Mutating an antibody Fv against the flagellar protein FliT

The target was FliT from Eubacteriales, or possibly one domain of it: MIELANKYKDISLDIINKLKNKDIEEINELLDIRQNILDDVTNSKQFKDILLKENILNIDETIKSLVKEQIESKKEEIKEHNRSKKASMSYINIGKENLNIFNKKV

The starting Fv was: VH: QVQLQQPGTELVNPGASLKMSCKTSGYPFRSMFLHWVKQTPGQGLEWIGAILIRIGIISYSQKFKGKATLTTDTSSSTAYMQLSSLTSEDSAVYYCARMANRDDSYWGQGTSVTVSS VL: QIVLTQSPSSLAVSVGEKVTLSCKSSQSLFDEDNGKDRLAWYQQKSGRSPKLLLHWASTRQSGVPDRFTGSGSGTDFTLTISSVKAEDLAVYYCQQHNLEPLTFGGGTKLEIK

The two are predicted to dock like this:
Amino acid sequence: MIELANKYKDISLDIINKLKNKDIEEINELLDIRQNILDDVTNSKQFKDILLKENILNIDETIKSLVKEQIESKKEEIKEHNRSKKASMSYINIGKENLNIFNKKV
Amino acid sequence: QVQLQQPGTELVNPGASLKMSCKTSGYPFRSMFLHWVKQTPGQGLEWIGAILIRIGIISYSQKFKGKATLTTDTSSSTAYMQLSSLTSEDSAVYYCARMANRDDSYWGQGTSVTVSS
Amino acid sequence: QIVLTQSPSSLAVSVGEKVTLSCKSSQSLFDEDNGKDRLAWYQQKSGRSPKLLLHWASTRQSGVPDRFTGSGSGTDFTLTISSVKAEDLAVYYCQQHNLEPLTFGGGTKLEIK
Repeated sequence: MIELANKYKDISLDIINKLKNKDIEEINELLDIRQNILDDVTNSKQFKDILLKENILNIDETIKSLVKEQIESKKEEIKEHNRSKKASMSYINIGKENLNIFNKKV
Repeated sequence: QVQLQQPGTELVNPGASLKMSCKTSGYPFRSMFLHWVKQTPGQGLEWIGAILIRIGIISYSQKFKGKATLTTDTSSSTAYMQLSSLTSEDSAVYYCARMANRDDSYWGQGTSVTVSS
Repeated sequence: QIVLTQSPSSLAVSVGEKVTLSCKSSQSLFDEDNGKDRLAWYQQKSGRSPKLLLHWASTRQSGVPDRFTGSGSGTDFTLTISSVKAEDLAVYYCQQHNLEPLTFGGGTKLEIK
């Protein structure tokens, strides 16, 4: 149980590092692994209690803040890109529902 | 589509070891728990353990600690279970399975192991 | 470990009859975080691997006919087959995913007269 919670935290910290480095391509995979852990874990109350002791709520708040920052940065990039040409632009899509560990992933 | 392929039968001598395979295809096999289950006519279905290779987590039922060892080969998307010091009590059908709590549950065909007396 | 006790151990019924199968757990299977019970029902036909019918006690898997329904909570669970078909000949297992080790019931063998 403690080992699984530590690995869950490690994945969450890896998400933070990838967001800071704008390495967005693996974020959805890492969020999916987090969700797969939550779906398959036994004794889910004990698991969540361990995560709370490991400060996971602050880690999740950091992830949410970096996601917001990434979204705002892409909005500004799109504004500047649209001024110079008409071409469409690809977005990185990060699902907000994948960031809530204490209710459910939807 | 997800597939878990297991060899059909294994005949082994008492005291030997057996390493059986579970070849996966269809989804990234390293990102979800893969479970192993023993089935006998007298004991029914028994959970042996599970492995989530992406994060290096392996869980064993206490009954099977020291008997079963779970490993993987990521390059071939193949999971393995090794049974040690085989006895007639190890004669069973062994399944690998995706036992997730949703529509992505999948089971291999099972490997029938017979330990000769 | 959590012990699951299924009853009856076997029964024989005619096509079209209603069947109820019992699974009793030695401990509550209720998951407070998800608000549901961590119980699954499997069907196993002779010579085949188990097939998941229901999870979360009552949630039907895609492709499972409506005649299969799950009910109960806590420690007492029921699988109901509202109108048995010849193809329902199988052994039915309940399985808990609430605590390690994961455990299965002893099964109920359903035979068709």

The site comprised a helical surface bearing Leu4, Lys7, Ile11, Ile33 and Ile37, and a largely polar stretch from Asn36 to Lys48. VH covered the helices, while VL met Asp40 and the residues beyond it. Numbering is sequential along each chain; binder residues are labelled VH or VL, and unlabelled residues belong to the target. All structures and outcomes were computed, with nothing measured in a laboratory.

For the first trial, VH R102N with VL H97D, the predicted outcome was a large loss of affinity. VH Arg102 had formed a hydrogen bond to Asn36 and a salt bridge to Asp39, while VL His97 had bonded to the Asp40 backbone. The variant could not be placed reliably, so its contacts were unknown. Removing a positive charge and adding a negative one near two aspartates was plausibly unfavorable.

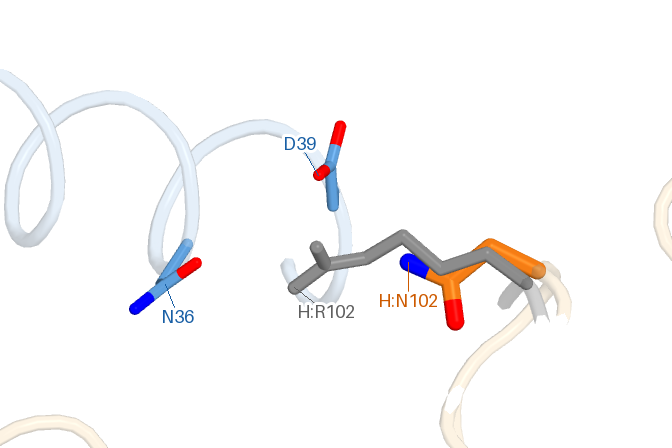
VH R102N laid onto the earlier pose beside Asn36 and Asp39, with the old side chain gray, the new one orange and target residues blue. These views use one predicted model apiece and draw its polar contacts as dashes; a bond that most other predictions lack is treated as absent in the text.

According to the model, VH R54Y/R102N likely diminished binding. VH Tyr54 lost the arginine's packing against Ile33, and VH Asn102 offered only a hydrogen bond to Asp39 in place of the salt bridge and the Asn36 bond. New contacts elsewhere, including VH Tyr27 with Asn36, apparently did not compensate.

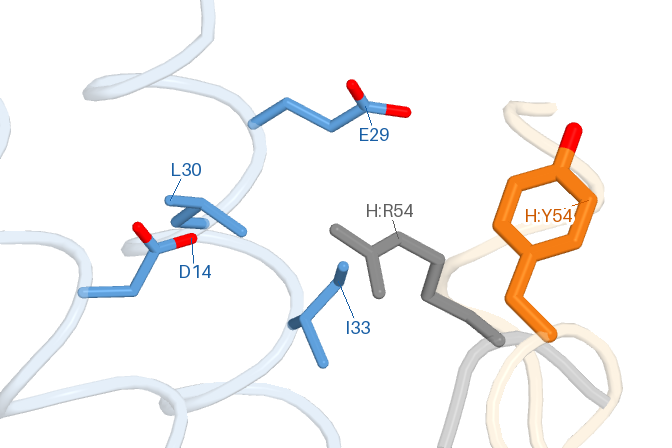
VH R54Y with Asp14, Glu29, Leu30 and Ile33.

The VH G56D/R102Y substitutions were predicted to be about neutral for affinity. VH position 56 only grazed Glu3 with either residue. VH Tyr102 gave up the arginine's polar bonds but still lay against Asp39, suggesting that a large side chain could serve without the salt bridge.

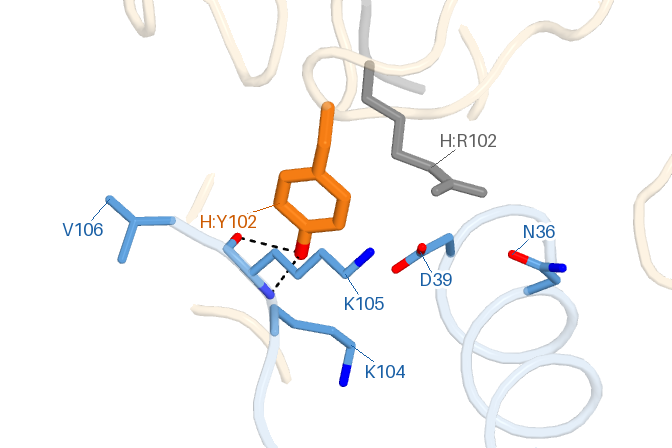
VH R102Y with Asn36, Asp39 and Lys104 to Val106.

Following VH H35K with VL L99H, the modelled complex was far less stable. VH His35 had made no consistent target contact, and VL Leu99 had rested against Asn43. No dependable pose emerged, so contacts could not explain the loss, although a lysine may have fitted poorly at the usually crowded base of CDR-H1.

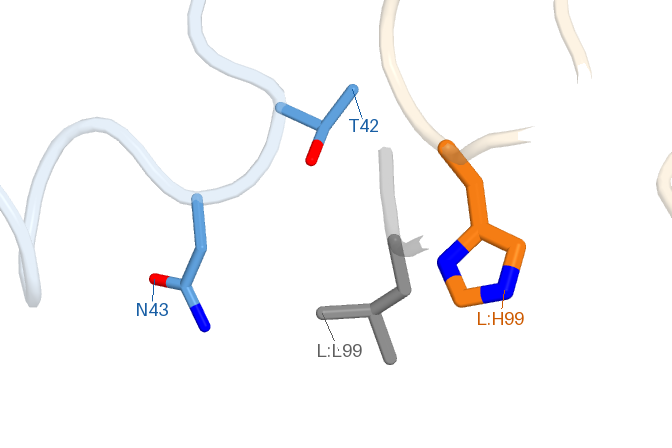
VL L99H beside Thr42 and Asn43.

The computed change in binding for VL D33Y/L99N was negligible. VL Asp33 had hydrogen-bonded to Ser44 and the Lys45 backbone; the tyrosine instead lay against Lys45 and Lys48 and bonded to Asp49. VL Asn99 largely withdrew from Asn43. Gains and losses may have balanced, and the starting design remained the running best.

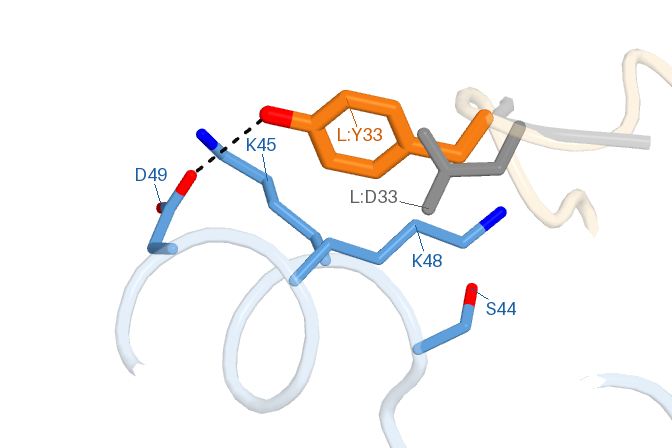
VL D33Y with Ser44, Lys45, Lys48 and Asp49.

For VH F33M/I55P, the prediction was a large loss of affinity. VH Met33 preserved the phenylalanine's contact with Asp40, but VH Pro55 reached only Lys7, whereas isoleucine had also covered Ile11 and Ile37. Uncovering this hydrophobic patch was a likely cause, though the mutations were not tested separately.

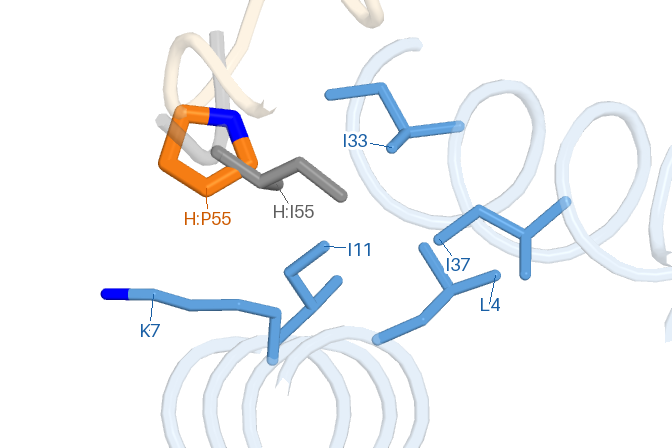
VH I55P with Leu4, Lys7, Ile11, Ile33 and Ile37.

The model indicated that VH S31T/I57F likely enhanced binding. VH Thr31 retained serine's contact with Ile33 and its backbone bond to Asn36, and also reached Glu29. VH Phe57 covered Glu3, Leu4 and Lys7, as isoleucine had. Nearby, VH Phe33 met Leu4, VH Leu52 met Ile37 and VH Arg54 paired with Glu29, although VL Leu99 left Asn43. The larger side chains may have seated VH more snugly on the helices. Both mutations were carried forward.

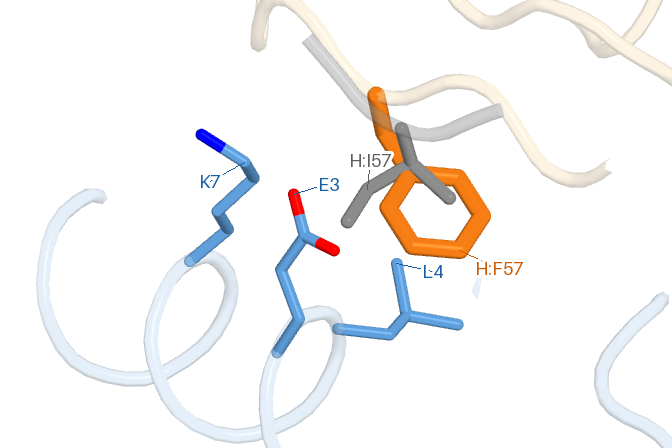
VH I57F beside Glu3, Leu4 and Lys7.

Substituting VH L52F and VL D33V enhanced predicted affinity. VH Phe52 lay against Ile33 and Asn36, where leucine had touched Ile37, and VH Ile55 picked up Ile37. VL Val33 exchanged the aspartate's hydrogen bonds for packing across Ser44, Lys45, Lys48 and Phe102. Lysine has a long hydrocarbon stem, which could explain how valine suited this charged surface. The pair joined the running best, their separate contributions unknown.

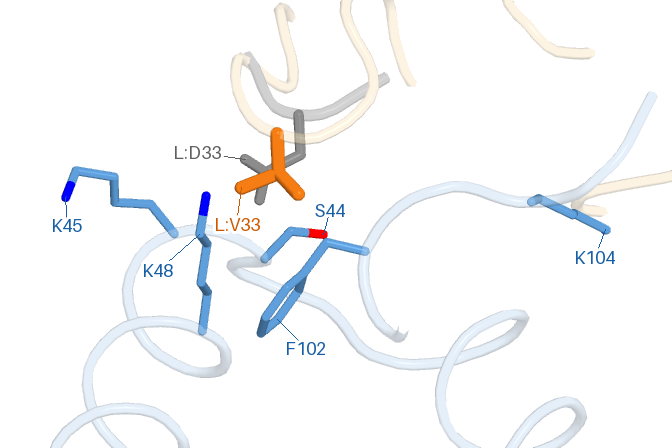
VL D33V with Ser44, Lys45, Lys48, Phe102 and Lys104.

After VH R54D with VL N34P, the complex was predicted to be much less stable. VH Arg54 had paired with Glu29 and leaned on Ile33; aspartate lost both interactions and set a negative charge near Glu29, probably causing repulsion. VL position 34 hardly met the target before or after, although proline could have reshaped its loop.

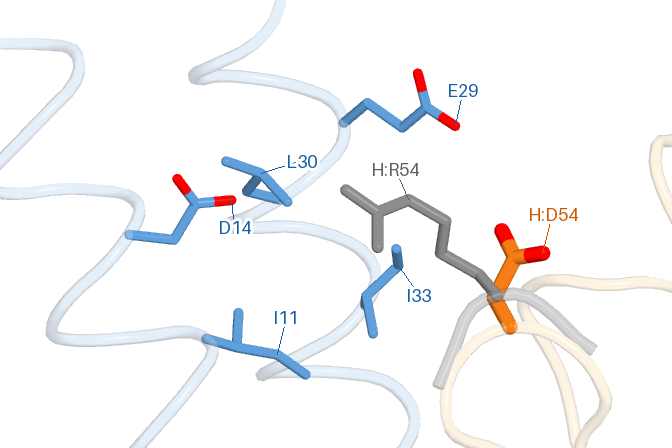
VH R54D with Ile11, Asp14, Glu29, Leu30 and Ile33.

Computed binding showed essentially no change for VH A100H/N101Q. VH His100 reached Asp39 and Asp40, which alanine had not steadily contacted, while VH Gln101 lost the asparagine's hydrogen bond to the Asp39 backbone. The exchange may have been even, and the pair was not retained.

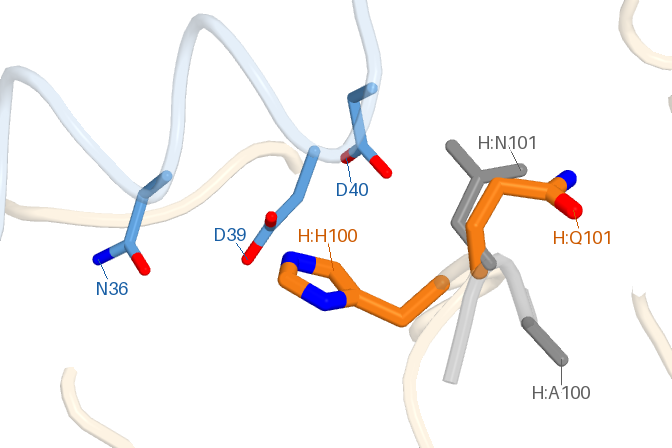
VH A100H/N101Q beside Asn36, Asp39 and Asp40.

For VH M32Y/F57H, the predicted outcome was roughly unchanged affinity. VH Tyr32 rested on Asn36 as methionine had, and VH His57 kept Leu4 while losing Glu3. Both positions seemed to accept other bulky side chains, but the running best stood.

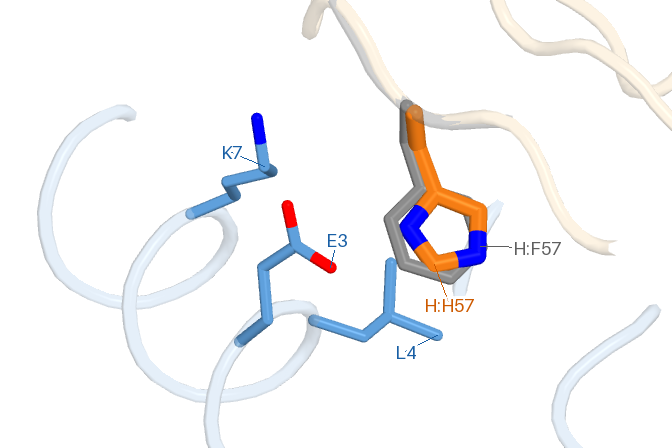
VH F57H with Glu3, Leu4 and Lys7.

By the model's account, VH R54I with VL H97R likely weakened binding. VH Ile54 still touched Ile33 but could not pair with Glu29. VL Arg97 merely brushed Thr42, abandoning the histidine's packing and hydrogen bond at Asp40. Opposite charge alone thus did not secure that aspartate; the compact ring may have fitted better.

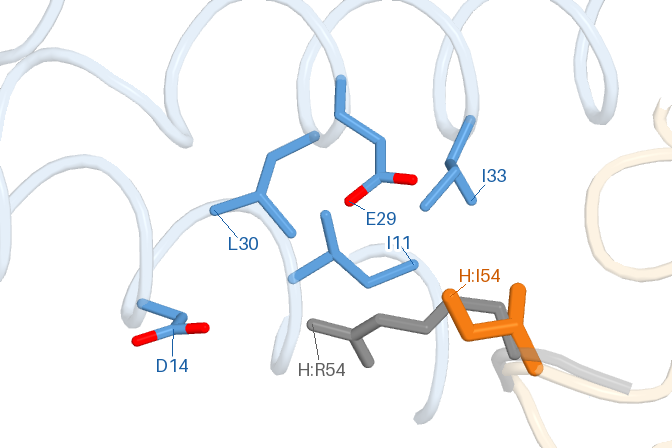
VH R54I with Ile11, Asp14, Glu29, Leu30 and Ile33.

The VH G56Q and VL N98Q substitutions were together neutral for predicted affinity. VH Gln56, like glycine, only skimmed Glu3 and Lys7. VL Gln98 preserved the hydrogen bond to Asn43, which joined two backbones and presumably depended little on the side chain. Neither mutation was kept.

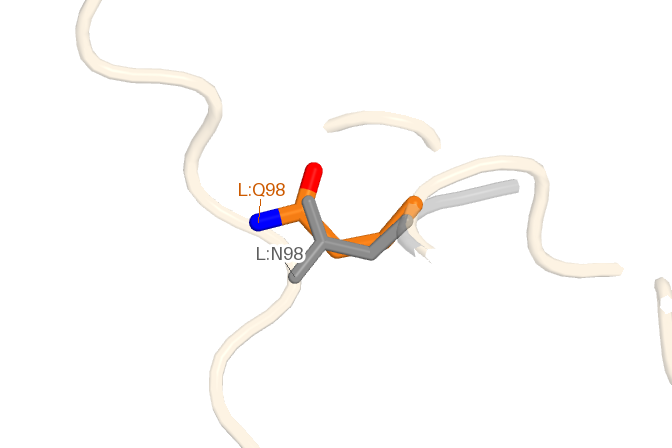
VL N98Q, with no target residue near enough to draw.

Following VH I53P/N101Q, the modelled complex was more stable. VH position 53 had no persistent target contact as either residue, VH Gln101 lost the bond to the Asp39 backbone, and VH Arg54 lost its salt bridge to Glu29. The contacts therefore did not explain the gain. Proline may have stiffened CDR-H2 in a useful shape, since VH N101Q had earlier been part of a neutral pair, but neither was tested alone. Both entered the running best.

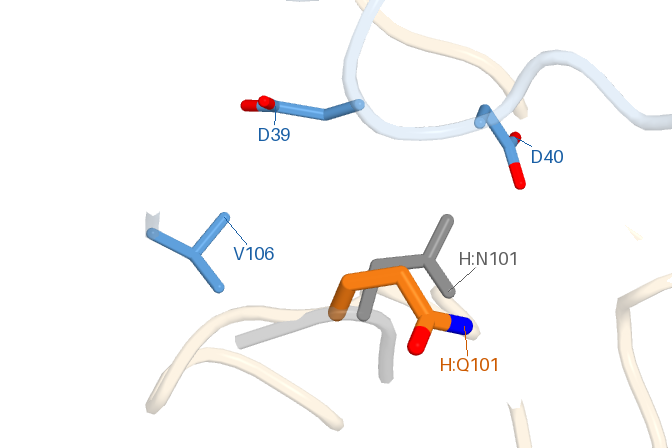
VH N101Q beside Asp39, Asp40 and Val106.

The computed change in binding for VH I55D with VL E32W was a large decrease. VH Ile55 had nestled among Lys7, Ile11 and Ile37, and VL Glu32 had lain against Lys45. The variant had no reliable pose. The cost of burying a carboxylate against isoleucines offered one explanation, although the bulky tryptophan could also have interfered.

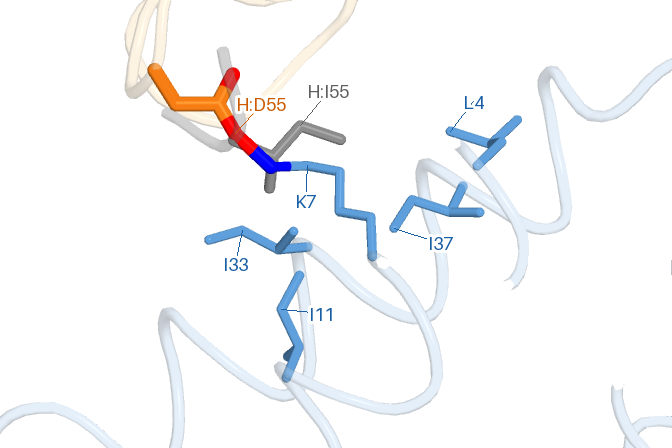
VH I55D with Leu4, Lys7, Ile11, Ile33 and Ile37.

For VL D31E/N98R, the prediction was no appreciable change in affinity. VL Glu31 kept the hydrogen bond to Ser44 and added packing and a bond to its backbone, while VL Glu32 slipped off Lys45. VL Arg98 maintained the backbone link to Asn43, again suggesting tolerance there. The running best was unchanged.

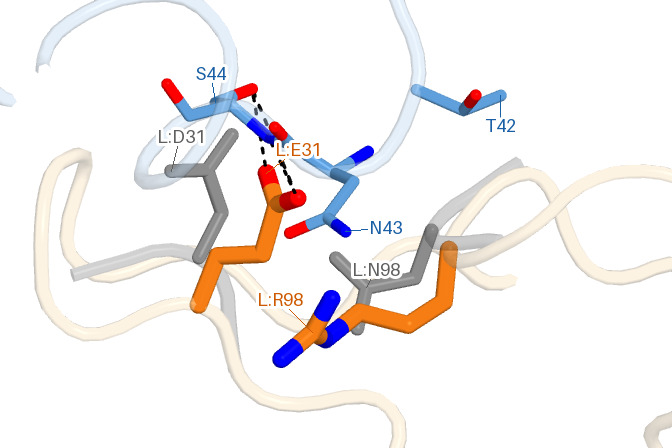
VL D31E/N98R beside Thr42, Asn43 and Ser44.

The model suggested that VH F33K with VL L102Y likely diminished binding. VH Lys33 bonded to the Asp40 backbone but lost the phenylalanine's contact with Leu4. VL Tyr102 bonded to Asp40 and pressed against Thr42, which leucine had only grazed. Meanwhile VL His97 lost its hydrogen bonds to Asp40, and VH Met32 left Asn36. The new bonds may have displaced better interactions.

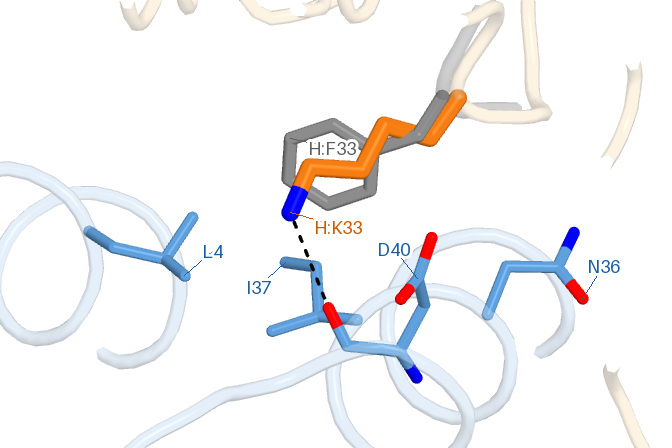
VH F33K with Leu4, Asn36, Ile37 and Asp40.

The overall best design carried VH S31T/L52F/I53P/I57F/N101Q and VL D33V. Its interface was modelled with confidence, and its predicted binding was far better than at the start.

Its sequence was: VH: QVQLQQPGTELVNPGASLKMSCKTSGYPFRTMFLHWVKQTPGQGLEWIGAIFPRIGFISYSQKFKGKATLTTDTSSSTAYMQLSSLTSEDSAVYYCARMAQRDDSYWGQGTSVTVSS VL: QIVLTQSPSSLAVSVGEKVTLSCKSSQSLFDEVNGKDRLAWYQQKSGRSPKLLLHWASTRQSGVPDRFTGSGSGTDFTLTISSVKAEDLAVYYCQQHNLEPLTFGGGTKLEIK

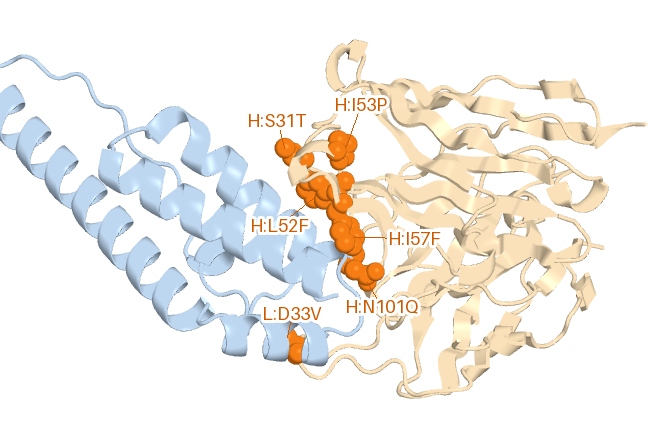
The final complex, with the target pale blue, the binder pale orange and side chains differing from the start as orange spheres.

Against this target, the predictions favored hydrophobic cover for the helices: VH Ile55 on Lys7, Ile11 and Ile37, VH Phe52 on Ile33, Asn36 and Ile37, VH Phe33 and VH Phe57 on Leu4, and VH Thr31 on Glu29 and Ile33. They also favored arginine at VH 54, even without its salt bridge, and the pairing of VH Pro53 with VH Gln101. Along the polar stretch, they favored a large side chain, arginine or tyrosine, at VH 102 against Asp39, histidine at VL 97 against Asp40, and a hydrogen-bonding acid at VL 31 against Ser44. Valine suited VL 33 beside Lys45 and Lys48, while VL 98 held Asn43 through its backbone with every side chain tried.

The predictions argued against proline or aspartate at VH 55, acids facing Glu29 or Asp40, asparagine at VH 102, lysine at VH 33 or VH 35, and changes that pulled VL His97 off Asp40. Because every trial paired two mutations, each of these preferences remained an inference.